Working through nanobody substitutions against an Arthrobacter cupin protein

The site on this cupin domain-containing protein, from an unclassified Arthrobacter, posed a mixed chemical problem. Its strands and loops put leucines and a proline among charged and polar groups, so a binder had to cover greasy surface without stranding a charge or hydrogen-bonding group. All structures here were modelled, and every effect on binding was a computational judgement of the predicted interface, never a measurement.

Target sequence: MDAFFRDEGNVEEERWNDPLRGNIGFRTLLGDTPGTDSFVTGTARLPVGGLLALHRHFPPETYYVLEGRGVVTVSGVEQDVAAGSSVYIRGNAIHGIRNTGSETLRFFYALAADKFDDIDYQFLEVETDTG

Starting nanobody: QVQLVESGGGSVQAGGSLRLSCAASGYTNDIYAMAWFRQAPGKGDERVAVILPNTDLTNYADSVKGRFTISQDNAKNTVYLQMNSLKPEDTALYYCASLDMRSNTLEYDNWGQGTQVTVSS

Modelled complex:
Amino acid sequence: MDAFFRDEGNVEEERWNDPLRGNIGFRTLLGDTPGTDSFVTGTARLPVGGLLALHRHFPPETYYVLEGRGVVTVSGVEQDVAAGSSVYIRGNAIHGIRNTGSETLRFFYALAADKFDDIDYQFLEVETDTG
Amino acid sequence: QVQLVESGGGSVQAGGSLRLSCAASGYTNDIYAMAWFRQAPGKGDERVAVILPNTDLTNYADSVKGRFTISQDNAKNTVYLQMNSLKPEDTALYYCASLDMRSNTLEYDNWGQGTQVTVSS
């Protein structure tokens, strides 16, 4: 297949809403079904007070902020972002993003991977007695 | 350097209540997460509750949900664990932990010494 077309409005939002992953909605636009050659992309939104918690994954990632404002953390360094901001996140760097504004923060993301389900998201470990 | 000091432990009858405090001191501006853990005799560690101070997001172990509440004060340097409807099974050493947002790992990097809670039947 040489091309695949997807409109954001036709994709149901998936949500993570817990202290380990944060409070974030997202839509995988490319790289769900079918897979791609090295591009998993989508859009995400953080409600006011929301965040994508600190995590890491092997593929590098980029964000492009579409609306709102917030703070991106990469390897412990914080950077303010707003509409038009672009962020490069090296593979396996610990990172997250939080909404610091009074409106929804929306951003486009792209990961250098074939499929979303191939990406092993590593969040803060829940310590258990079986460790 | 963050130091964590727990207080509020003690002995109580089943059905009673206790409130634990975890005071953080030192370089606390970068605390990303605060959690309460417990270690019962002969058991491993269990994370009982967690809070992300910047967002007030909380989560609880199933064993304590509806009975325990984690909270923080306005300064965000102290977290509390309100423990209601206590059971003998809640007997444990309770200790707090924190994760600094600048850590190179996703593991709690500061640990308190703990405070003992004993619930008698």

Numbering runs sequentially along each chain and follows no antibody scheme. Each candidate was compared with the parent sequence, meaning the best design up to that point.

T58->A, in CDR2, ranked better and was kept. Threonine and alanine both only grazed target P19, so the contacts did not explain the gain.

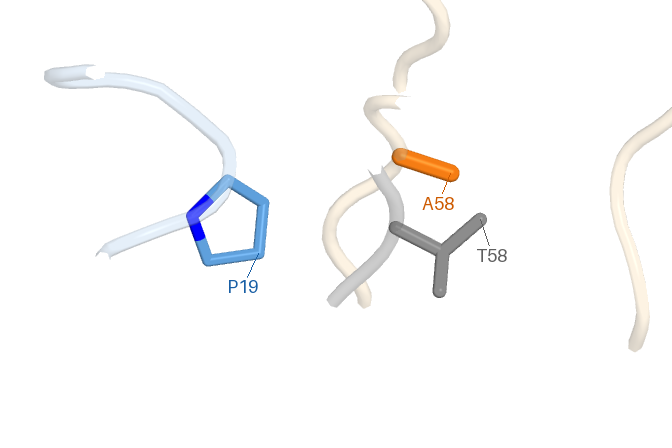
T58->A beside target P19, with the old side chain gray, the new one orange and target residues blue. Only one of the repeated predictions is pictured each time, with dashes for its possible hydrogen bonds; a bond that most other predictions lack is treated as absent in the text.

Y108->P, in CDR3, was predicted to be very damaging and was dropped. Tyrosine had rested against target L124, while the proline variant could not be placed reliably. Proline lacks the aromatic face and constrains the backbone, and either could have mattered.

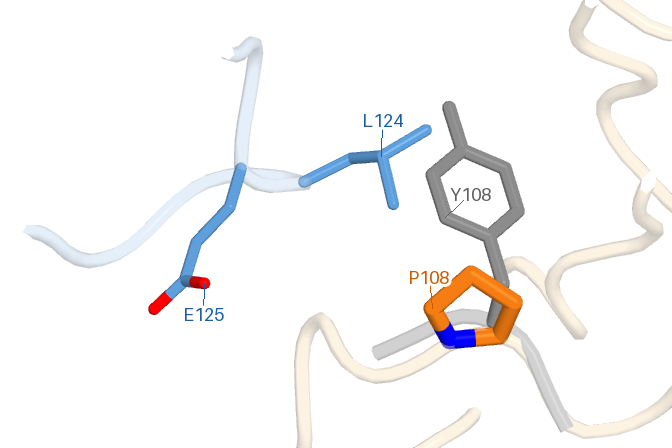
Y108->P near target L124 and E125, with the variant laid onto the earlier pose.

With Y32->Q in CDR1, predicted binding was stronger, and this became the parent sequence. Tyrosine had lain against target L54 and hydrogen-bonded to its backbone. Glutamine kept that bond and packed against target L51 and A53, suggesting that a slimmer polar side chain could do the job. The pose also shifted: binder V50 and L52 reached target P19, and binder L57 traded target L51 for N17. Binder N59 lost target L20, and binder N104 lost a backbone hydrogen bond to target R56. The benefit may have come from this wider resettling.

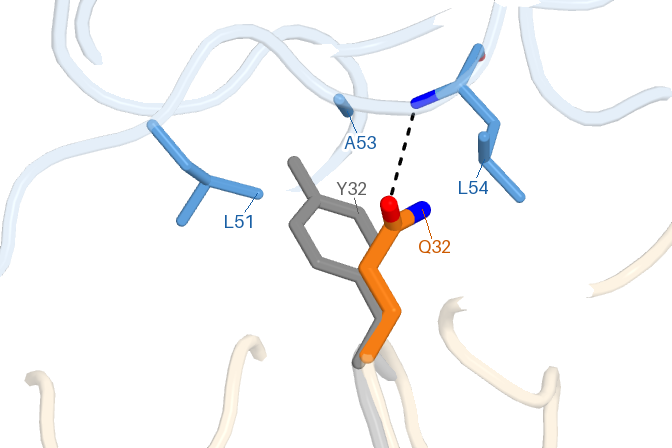
Y32->Q with target L51, A53 and L54, the old binder laid onto the new pose.

Predicted affinity fell with N59->F in CDR2, so asparagine stayed. Both residues contacted target P19. Aromatic rings often stack well on proline, but this one found no additional partner, and the contacts gave no clear reason for the decline.

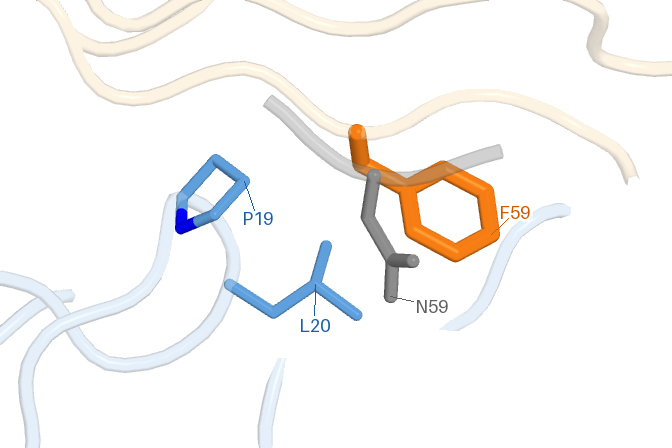
N59->F next to target P19 and L20.

R102->Y, in CDR3, ranked far worse and was discarded. Arginine had packed against target E78, and the variant had no dependable pose. A long, positive side chain plausibly suited that acidic neighbor better than a rigid, neutral ring, although no salt bridge was modelled.

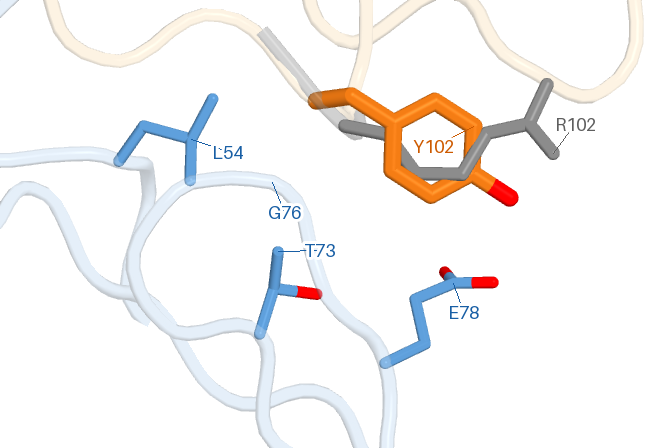
R102->Y near target L54, T73, G76 and E78, with the variant laid onto the earlier pose.

For L99->P, also in CDR3, predicted binding was much weaker, and the parent sequence stood. Leucine had touched target L124. Proline held no consistent contact and the nanobody bound in a different pose, perhaps because the restricted backbone reshaped the loop.

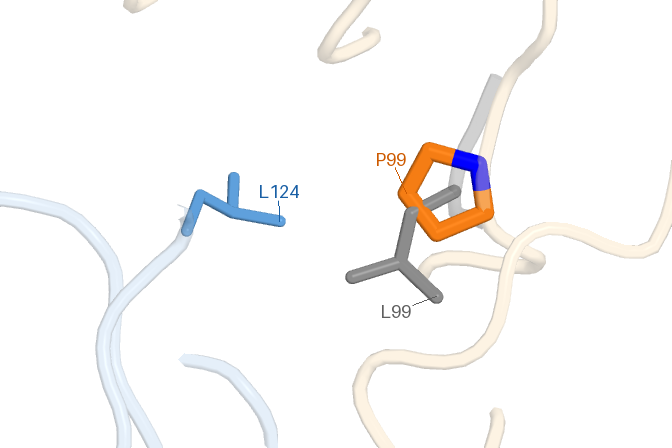
L99->P and target L124, with the old binder laid onto the new pose.

The CDR3 pair N104->L/L106->K was predicted to be severely damaging and was not kept. Binder N104 had contacted target S75, while binder L106 had nestled among target L54, H55, R56, I94, Q122 and F123. No trustworthy pose emerged. Putting a charge into that partly hydrophobic pocket was a likely cause, but the two substitutions were not separated.

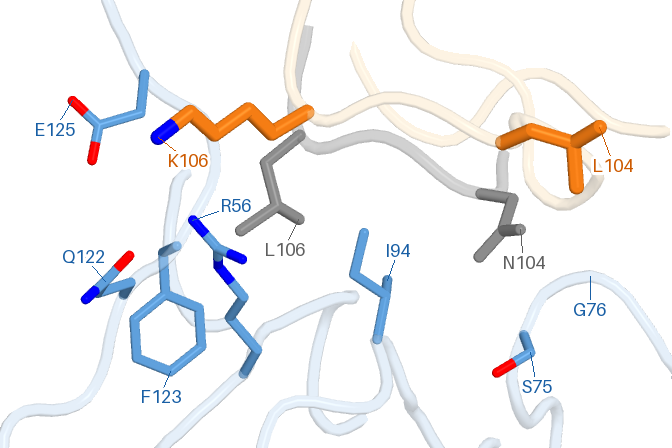
N104->L/L106->K near target R56, S75, I94 and F123, with the variant laid onto the earlier pose.

Predicted affinity rose with L57->I/Y108->W, and both were carried forward. In CDR2, isoleucine kept leucine's contacts with target N17, D18 and P19 and added N23. In CDR3, tryptophan offered a broader ring to the same target L124. Elsewhere, binder D30 gained a salt bridge with target R98, and binder L52 reached target G22. Neither substitution could take the credit alone.

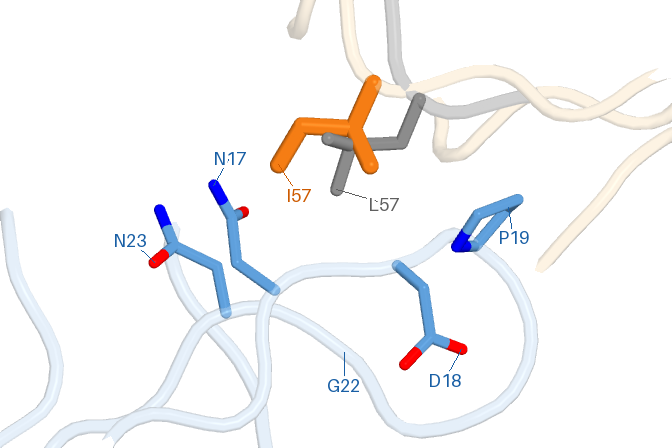
L57->I with target N17, D18, P19, G22 and N23.

S103->R/N104->Q, in CDR3, ranked much worse and was set aside. Serine had lightly brushed target L54, G76 and I94, whereas arginine brushed only L54. Glutamine preserved asparagine's contact with target S75. Two longer side chains may have been awkward in this turn, though such small contact changes hardly accounted for the size of the drop.

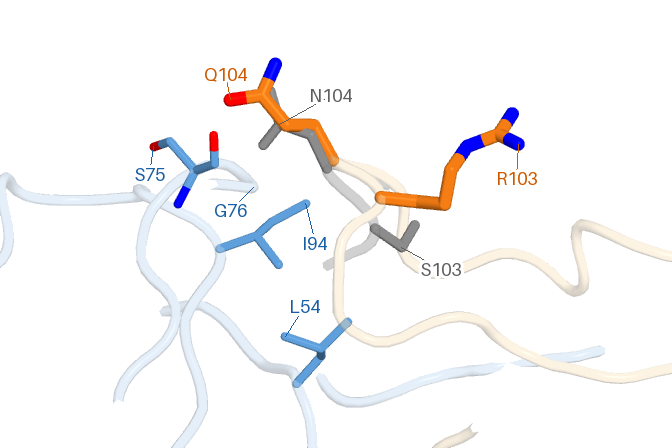
S103->R/N104->Q near target L54, S75, G76 and I94.

R102->Y, tried on the updated parent sequence, again gave far weaker predicted binding and was rejected. Arginine's contact with target E78 disappeared, and in a different pose tyrosine merely skimmed target R90. This supported the idea that arginine helped seat CDR3.

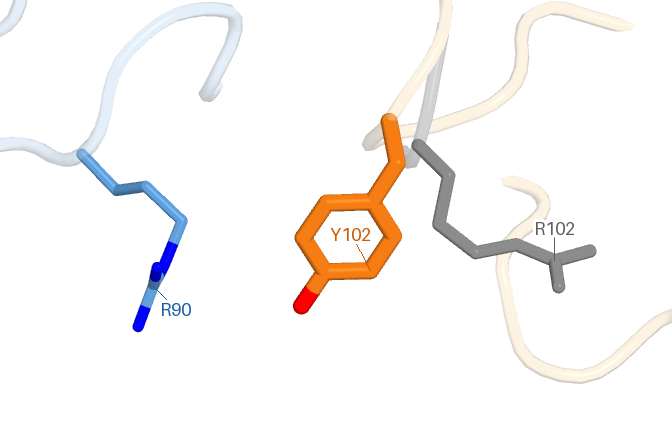
R102->Y and target R90, with the old binder laid onto the new pose.

I31->L/I57->L/L99->H was predicted to be advantageous and became the parent sequence. Binder position 31, in CDR1, had no stable contact with either residue. Restoring leucine at 57 gave up target N23 but kept N17, D18 and P19. Histidine at 99 still lay against target L124, so a polar ring could fill that role where proline had not. Binder L52 lost target G22, and binder D30 lost both its salt bridge to target R98 and its closeness to the like-charged target E78. Relief of that repulsion may have helped, but no single cause was isolated.

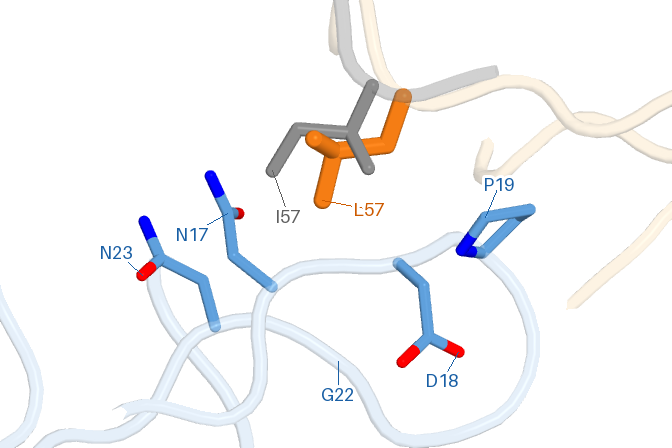
I57->L with target N17, D18, P19, G22 and N23.

L106->F sent predicted affinity sharply down, so leucine remained. Leucine had filled the pocket formed by target L54, H55, R56, I94, Q122 and F123, and the variant gave no convincing pose. Since phenylalanine is also hydrophobic, this lone substitution suggested that the pocket was selective for size and shape.

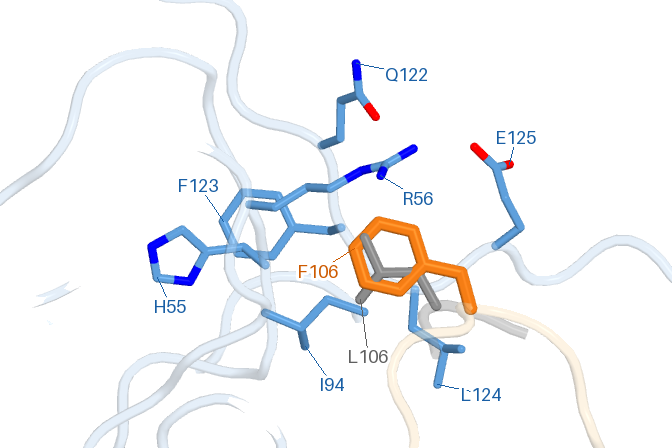
L106->F with target H55, R56, I94, Q122, F123, L124 and E125.

L57->I/T105->S/L106->E ranked far below the parent sequence and was abandoned. Binder L57 had covered target N17 through P19, binder T105 had just reached target I94, and binder L106 had occupied its pocket. The variant could not be docked with confidence. Isoleucine at 57 had been accommodated before and the serine substitution was mild, so a buried glutamate was the leading suspect, though unproven.

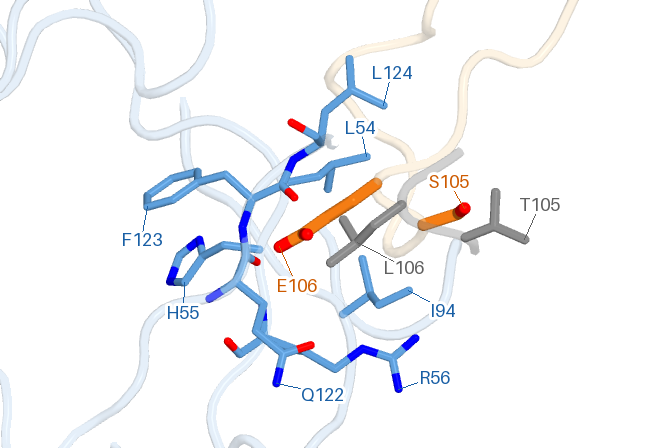
T105->S/L106->E near target L54, R56, I94 and F123, with the variant laid onto the earlier pose.

Predicted binding was stronger with D30->E/P53->I, in CDR1 and CDR2 respectively, and both were retained. Neither position touched the target consistently before or after. Binder R47, in the framework, gained contact with target E125, while binder Q32 lost its packing against target L54. The effect was presumably indirect, perhaps through loop shape, and could not be assigned to either substitution.

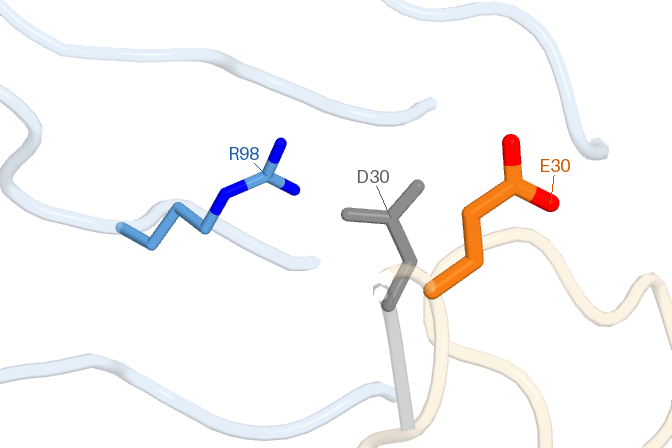
D30->E shown with target R98.

L57->K/E107->I was predicted to be highly damaging and was not adopted. Binder L57 had packed along target N17, D18 and P19, and binder E107, in CDR3, had hydrogen-bonded to target T128. The model settled on no reliable pose. Lysine may have covered the proline poorly, and isoleucine cannot make a side-chain hydrogen bond, so either could have contributed.

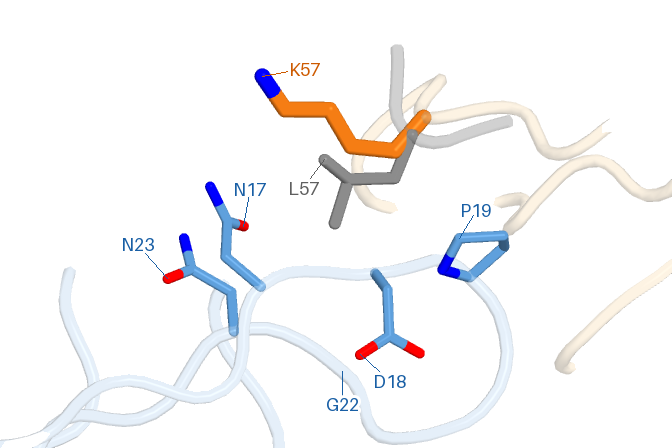
L57->K near target N17, D18, P19, G22 and N23, with the variant laid onto the earlier pose.

With L52->W/R102->Y, predicted affinity fell steeply and the parent sequence was unchanged. Binder L52, in CDR2, had contacted target P19, and binder R102 had contacted target G76 and E78. The variant's placement was uncertain. R102->Y had already been very damaging alone, so this said little about tryptophan at 52.

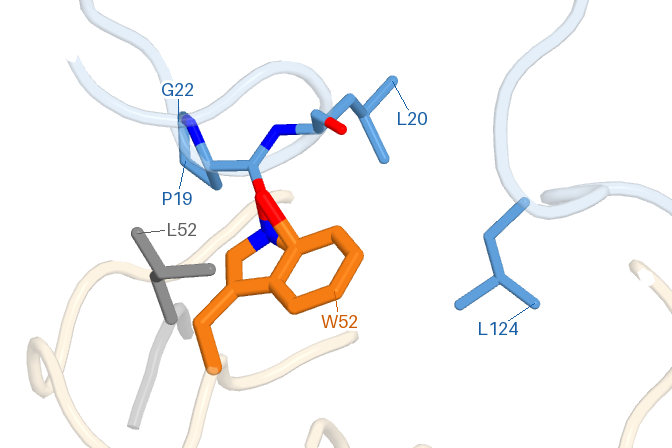
L52->W near target P19, L20, G22 and L124, with the variant laid onto the earlier pose.

The best design overall carried D30->E/I31->L/Y32->Q/P53->I/T58->A/L99->H/Y108->W. It ranked far better than the start and had a confidently predicted interface.

Final nanobody: QVQLVESGGGSVQAGGSLRLSCAASGYTNELQAMAWFRQAPGKGDERVAVILINTDLANYADSVKGRFTISQDNAKNTVYLQMNSLKPEDTALYYCASHDMRSNTLEWDNWGQGTQVTVSS

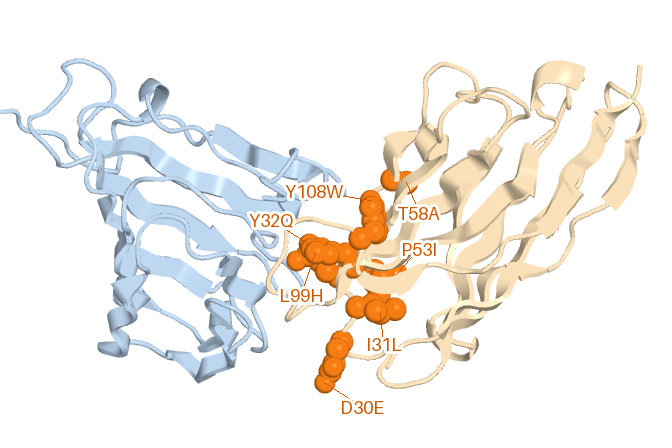
The final complex, with the target pale blue, the binder pale orange and side chains that differ from the start as orange spheres.

For this target, the predictions favored a CDR3 anchored by leucine at 106, sitting in the pocket around target L54, I94 and F123, with its backbone hydrogen-bonded to that of target E125. They favored arginine at binder 102 beside target G76 and E78, and rings at binder 99 and 108 against target L124, with W108 also hydrogen-bonding to target E125. Around target P19, the preferred CDR2 offered aliphatic V50, L52 and L57, plus a small polar N59. Glutamine was favored at binder 32, bonded to the target L54 backbone. Binder R47 formed a salt bridge with target E125, and binder E107 a hydrogen bond with target T128, though neither was tested alone.

The predictions argued against proline at binder 99 or 108, tyrosine at 102, and phenylalanine at 59 or 106. Charges at 57 or 106 and longer side chains at 103 and 104 also looked unfavorable, on the weaker evidence of combined substitutions.